# Fitting a minibinder to a PepSY domain

The target, a PepSY domain-containing protein from Paracoccaceae, poses a mixed chemical problem. Its site offers a sheet of largely nonpolar side chains to cover, bordered by charged groups and exposed backbone that need water or hydrogen-bond partners.

Target sequence: MTRLLTSLTTFLTIITASAVHAEPNCGPRAAVIAHLADNFGESRQSIGMGQEGRVVEVFASPETGTWTITVTLPNGTTCLVAAGSAFELLAEAPTPGGTES

Starting 84-residue minibinder: QVSFLIATIEREDFRLYFFLDRNGNIVAVGPQRREPSIGESGYRLLAESMPPRDVSIEELREALERLKSEELREALREVIEELE

The predicted pose of the binder on its target:
């Protein structure tokens, strides 16, 4: 009775079909924020509206200098899109001499 | 405080992020580390969501004068020399 062996082969094919690198690291916004706070001590420094109703946010830690950029999609899913270290605010932000619209 | 626009300079081994105020002035700098969990699909999503603008050589020189981190200063100096 060799029929028991055929069930195991089908299982492997499904696992390997998972999307690899197809999507950024994403999750519910609250879980993403908690992950940044718990693992990196990062809190939101800035928020901006992007194209297509997407929200772009910058998180950083004054203690470690690490930073993360997230994009929140219109359905509320928040994705990590960039991260690094050595976040440095310039000592004195340039003041515009005259603002162009 | 960072108001929000992004410009980037991409080099062979890193990407340097410039954070802008609403007037387009650079107010912060951050180097990207290679981060396997983010990858190129993350950058693609970012660029589609908020397309980065170019950074002029004059803006790079001004940022260089205001940076304190020697690592960032050296990286930026190399970029400026290549563009000249």
């Amino acid at each position: 009775m060799t029929r028991l062996l055929t069930s195991l082969t089908t299982f492997l094919t499904i696992i390997t079909a998972s999307a690899v690198h197809a999507e950024p690291n994403c999750g519910p916004r609250a879980a993403v924020i908690a992950h940044l706070a718990d693992n990196f001590g990062e809190s939101r420094q800035s928020i901006g509206m992007g194209q297509e109703g997407r929200v772009v946010e910058v998180f950083a830690s004054p203690e470690t200098g690490t930073w993360t950029i997230t994009v929140t999609l219109p359905n509320g899913t928040t994705c990590l899109v960039a991260a690094g270290s050595a976040f440095e605010l310039l000592a004195e932000a340039p003041t515009p001499g005259g603002t162009e619209s | 405080q960072v108001s929000f626009l992004i410009a980037t300079i991409e080099r062979e081994d890193f990407r340097l992020y410039f954070f802008l105020d609403r007037n387009g002035n650079i107010v912060a700098v951050g180097p990207q580390r290679r981060e396997p969990s983010i990858g190129e699909s993350g950058y693609r999503l970012l660029a589609e969501s908020m397309p980065p603008r170019d950074v002029s050589i004059e803006e790079l020189r001004e940022a260089l004068e205001r940076l304190k981190s020697e690592e960032l200063r050296e990286a930026l100096r190399e970029v400026i020399e290549e563009l000249e």

All structures and binding outcomes here are computed, and none has been measured. Each trial applies one or more swaps to the current lead, the best binder so far.

## Trial 1

N25D, S49A and R53L come together. Only binder S49, in helix 1, has steady contacts: it hydrogen-bonds to target Q51 and R54 and rests against R54 and V71. The variant is predicted to perform worse than the current lead. No reliable pose emerges, so the cause is unclear.

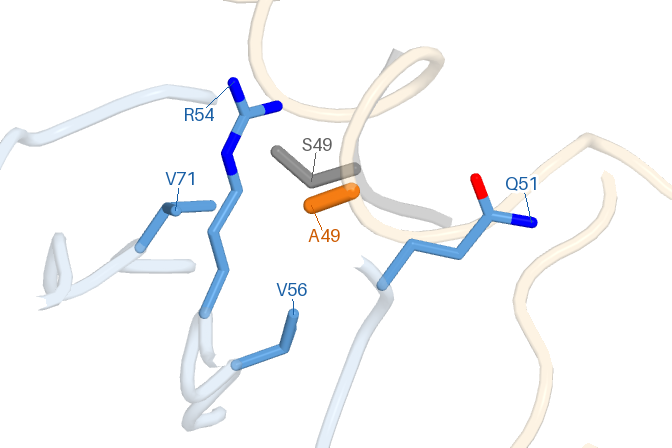
S49A beside target Q51, R54, V56 and V71, with the old side chain gray, the new one orange and target residues blue. The close-ups each come from a single predicted structure, whose polar contacts are dashed; the text goes by what most predictions agree on, which may be fewer bonds.

## Trial 2

S49G removes the same serine side chain, alongside D21N and N25D in binder loops outside the interface. With these in place, predicted binding falls sharply. The pose is uncertain; glycine may loosen the helix, but its effect is not isolated.

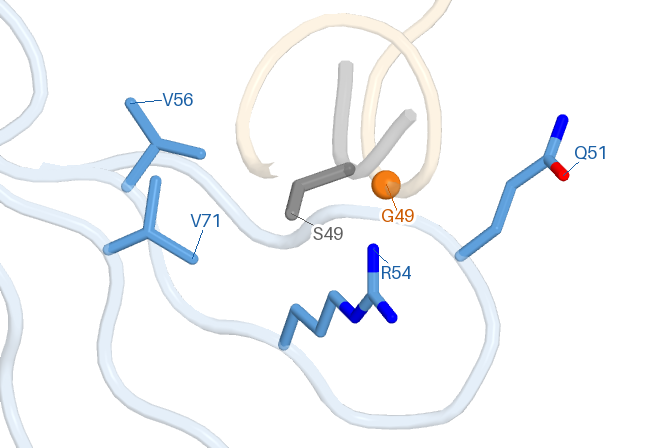
S49G beside target Q51, R54, V56 and V71.

## Trial 3

S49A now accompanies I38L and E48S. Binder I38 lies against target L80 through A83, while binder E48 grazes target Q51 and R54. Variant and current lead are expected to bind about equally. Binder L38 makes only glancing contact, and the hydrogen bond to target R54 passes from position 49 to S48, possibly in compensation.

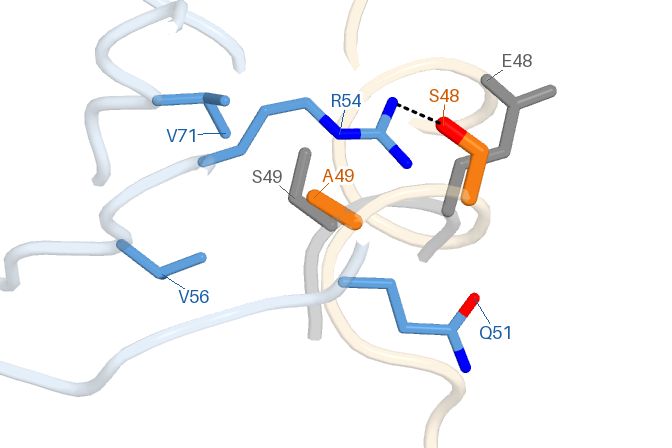
S49A and E48S near target Q51, R54, V56 and V71.

## Trial 4

S41N changes a helix 1 serine that brushes target E23 and P24. The variant is predicted to perform on par with the current lead. Asparagine only skims target P24, suggesting that neither polar side chain contributes much.

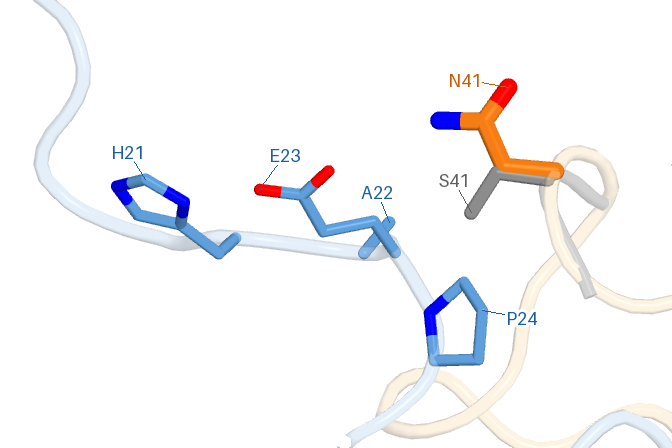
S41N near target H21, A22, E23 and P24.

## Trial 5

Y17E and R33F join S49A. Binder Y17, in strand 2, covers target W67, I69 and A82; binder R33 grazes target A83 through S85. With these swaps, modelled binding falls. Glutamate reaches only target W67, phenylalanine finds no steady partner, and alanine lacks the hydrogen bond to target R54. Charge on a nonpolar patch is one plausible cause.

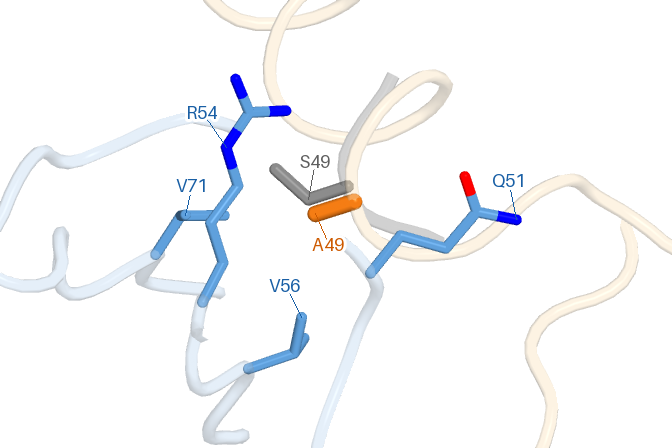
S49A with target Q51, R54, V56 and V71.

## Trial 6

S49T alone adds a methyl group to the serine facing target Q51, R54 and V71. The variant is predicted to bind tighter and becomes the current lead. Threonine keeps the backbone bond to target Q51 and extends its packing to G50 and V56, though the hydrogen bond to R54 is absent. The methyl probably fills spare room.

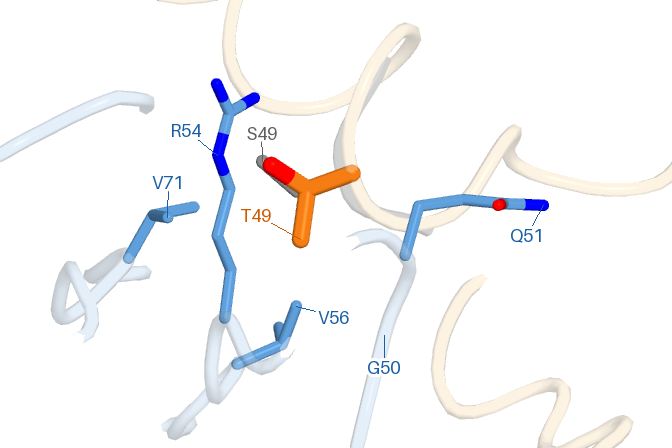
S49T among target G50, Q51, R54, V56 and V71.

## Trial 7

V2E puts a charge on a binder loop position that has no steady contact in the current lead. Against the target, the variant is predicted to perform worse. Glutamate merely brushes target I47 and G48, which does not explain the loss.

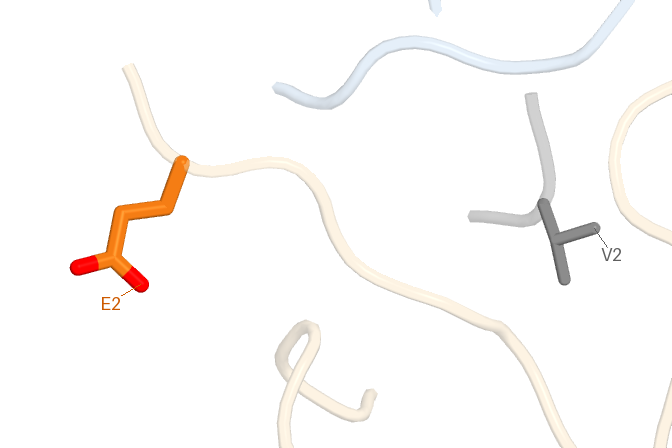
V2E, with the old binder laid onto the new pose and no target residue close enough to draw.

## Trial 8

V2E returns with R22E and P31I. Binder R22 has no steady partner, while P31, in strand 3, meets target S85 and A86 and bonds through its backbone to target W67. With all three in place, predicted binding rises, and they are carried forward.

Binder I31 pairs backbones with target S85, as does binder Y43 with target V81. Replacing proline supplies a backbone NH, which may help strand pairing, although no single swap can be credited.

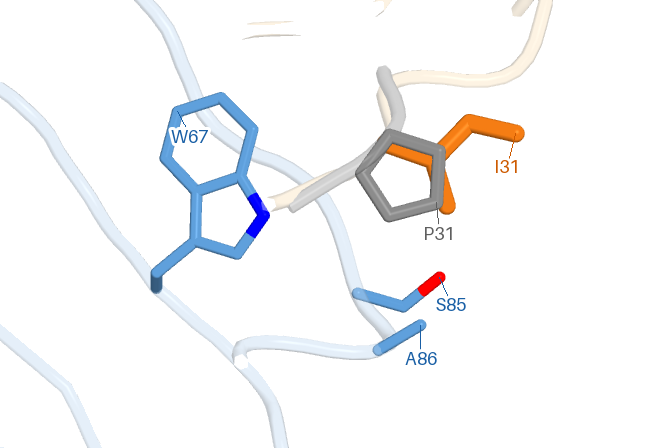
P31I beside target W67, S85 and A86.

## Trial 9

E2V, Y17A and I31V alter the glutamate near target G48, the tyrosine over target W67, I69 and A82, and the isoleucine paired with target S85. The variant is expected to bind more weakly than the current lead. Binder V31 keeps its pairing, but A17 reaches only target W67, and binder Y43 loses its backbone bond. The missing ring is a likely contributor.

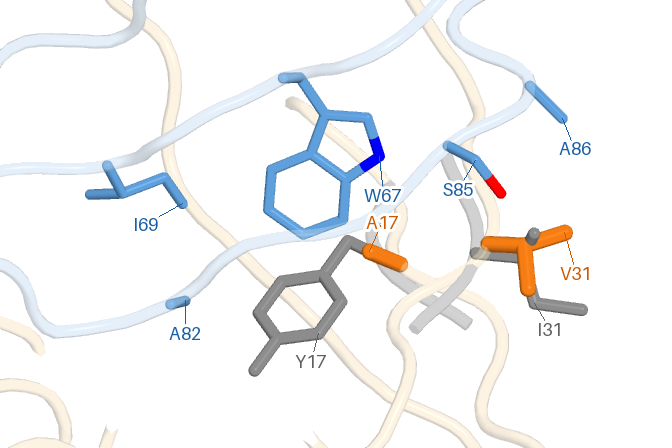
I31V and Y17A with target W67, I69, A82, S85 and A86.

## Trial 10

E2M replaces the glutamate that skims target G48. In the predictions, the variant performs on par with the current lead. Methionine settles against target I47, apparently too peripheral a contact to help.

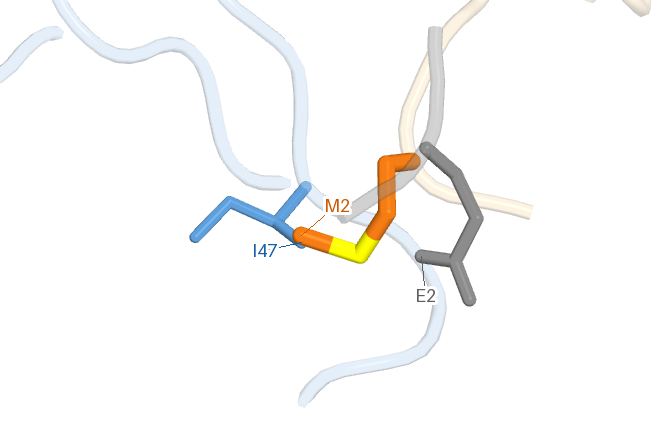
E2M beside target I47.

## Trial 11

K68R changes a loop lysine whose backbone hydrogen-bonds to target E88. With arginine in place, computed binding stays level. Both the bond and the positive charge persist, which probably explains the tolerance.

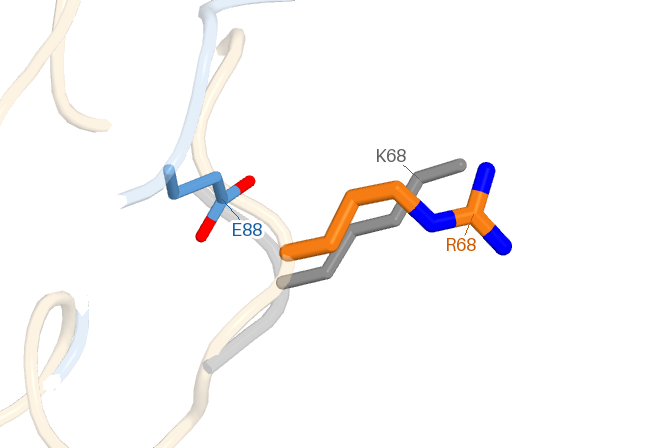
K68R beside target E88.

## Trial 12

Y17D alone replaces the ring covering target W67, I69 and A82. The variant is predicted to bind far more weakly than the current lead. Aspartate retains only target W67, and the pose shifts. As with glutamate and alanine, lost nonpolar coverage seems costly, and burying a charge may add to the penalty.

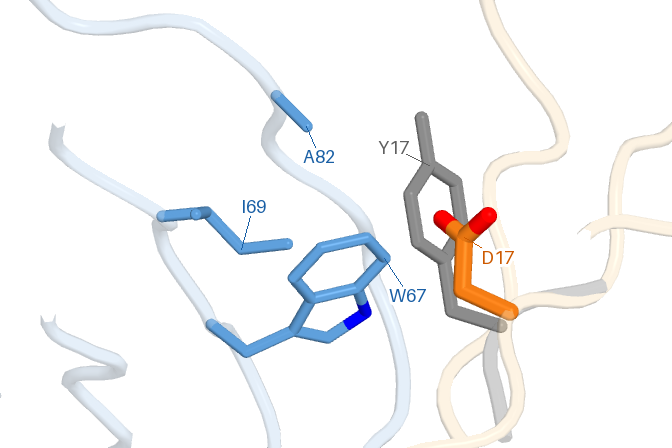
Y17D facing target W67, I69 and A82.

## Trial 13

Y17V, F19R and I31H change that tyrosine, the phenylalanine over target V58, W67, I69 and F87, and the partner of target S85. The variant is predicted to perform far worse than the current lead. It has no dependable pose. Removing both rings while bringing a charge to a greasy surface is a plausible cause.

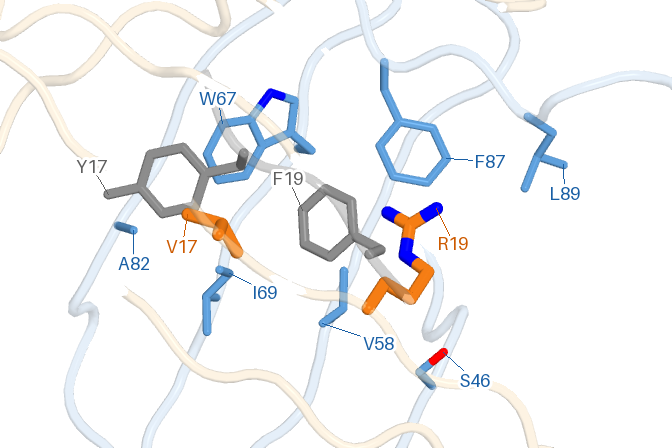
F19R and Y17V laid onto the earlier design's pose, near target residues including V58, W67, I69 and F87.

## Trial 14

E48L puts a nonpolar side chain where a helix 1 glutamate lightly touches target Q51 and R54. With leucine in place, predicted binding falls steeply. No trustworthy pose is available to explain this. Serine is tolerated here in trial 3, among other swaps, so polarity may matter more than charge.

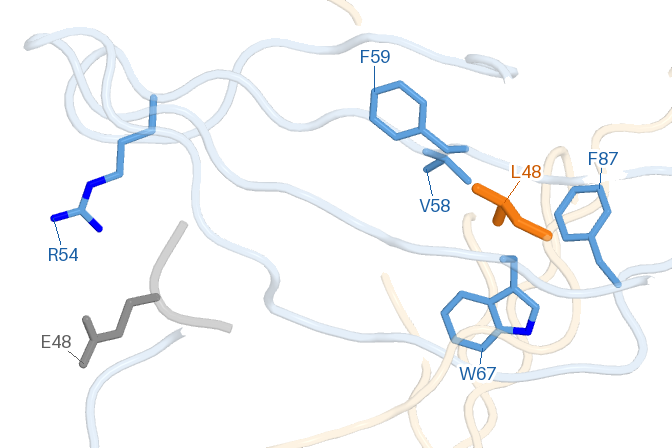
E48L laid onto the earlier design's pose, with target R54, V58, F59, W67 and F87.

## Trial 15

V27K changes a strand 3 valine that pairs backbones with target L90. Variant and current lead are expected to bind about the same. Lysine preserves the pairing, presumably because it needs only main-chain atoms.

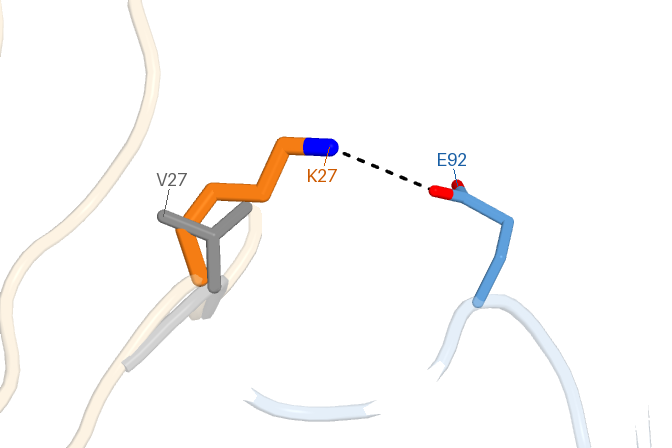
V27K near target E92, with the old binder laid onto the new pose.

## Trial 16

E71D shortens a helix 3 glutamate that grazes target S85 and A86. The variant's predicted performance matches the current lead's. Aspartate just reaches target A86, so neither acid appears to contribute much.

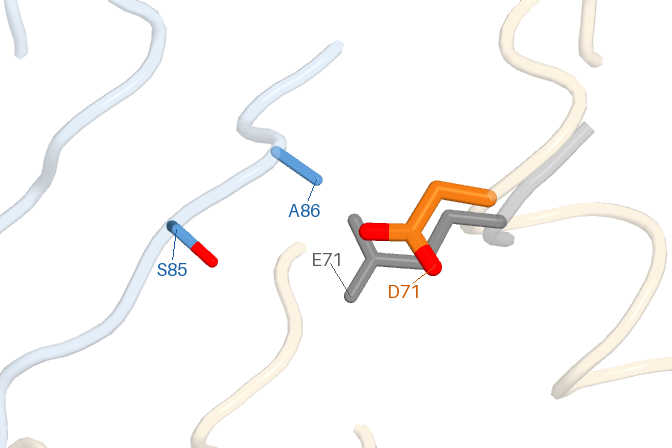
E71D near target S85 and A86.

## Trial 17

R34I, L45F and E71Y come together. Binder R34 lacks steady contact, L45 sits against target V71, C79 and V81, and binder E71 skims target S85 and A86. With these swaps, predicted binding rises, and the variant becomes the current lead.

Phenylalanine covers target R54, V71, L73 and V81, tyrosine rests on target A86, and isoleucine finds no steady partner. Either ring may help by burying more surface, but their effects are not separated.

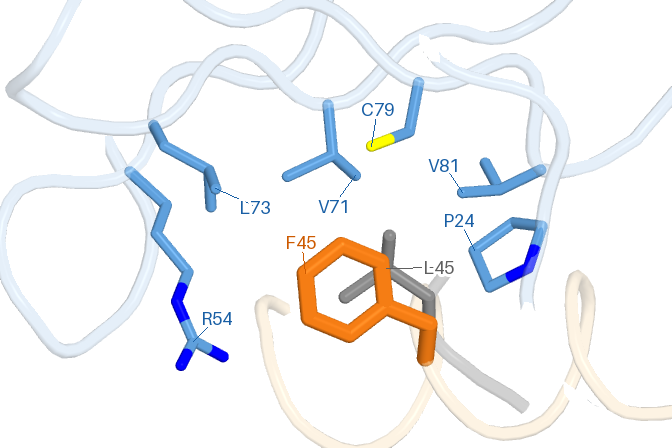
L45F among target P24, R54, V71, L73, C79 and V81.

## Trial 18

E59R reverses a charge in binder helix 2, at a position without steady target contact. The variant is predicted to bind tighter than the current lead and is kept. Arginine also stays off the interface. Elsewhere, binder E2 and F4 gain backbone bonds to target I47 and S46, respectively, while binder I6, F19 and M50 lose some packing. The effect may be indirect or electrostatic.

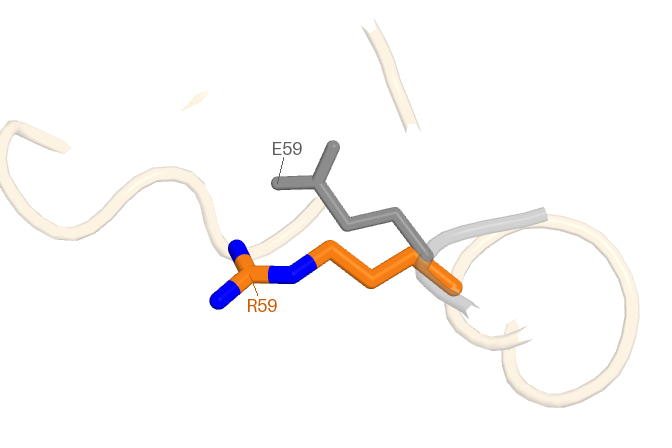
E59R, with no target residue close enough to draw.

## What this target wants

The best design carries V2E, R22E, P31I, R34I, L45F, S49T, E59R and E71Y. Its interface is confidently modelled, and it is predicted to bind far better than the start.

Final sequence: QESFLIATIEREDFRLYFFLDENGNIVAVGIQRIEPSIGESGYRFLAETMPPRDVSIERLREALERLKSEYLREALREVIEELE

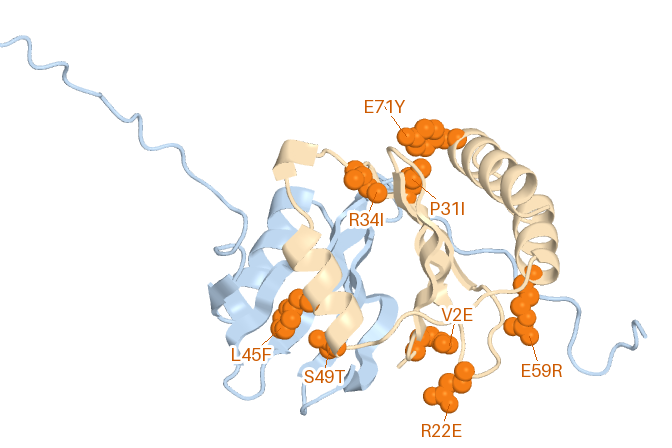
The final complex, with the target pale blue, the binder pale orange and side chains that differ from the start as orange spheres.

The predictions favor large nonpolar side chains across the target's sheet. Binder Y17, over target W67, I69 and A82, has the clearest support. Binder F19, F45 and L46 extend that cover, and Y71 adds a ring against target A86, though none of these is tested alone. At binder position 49, threonine is favored over serine.

The favored models also satisfy the target's exposed backbone: binder positions 27, 29 and 31 pair with target L90, E88 and S85, and binder Y43 with target V81. Side chains can vary at some backbone contacts, as binder positions 27 and 68 show. Away from the interface, arginine is favored over glutamate at binder position 59.

The predictions argue against small or acidic residues at binder position 17 and leucine at 48. Less directly, since other swaps accompany them, they also disfavor arginine at 19 and glycine at 49.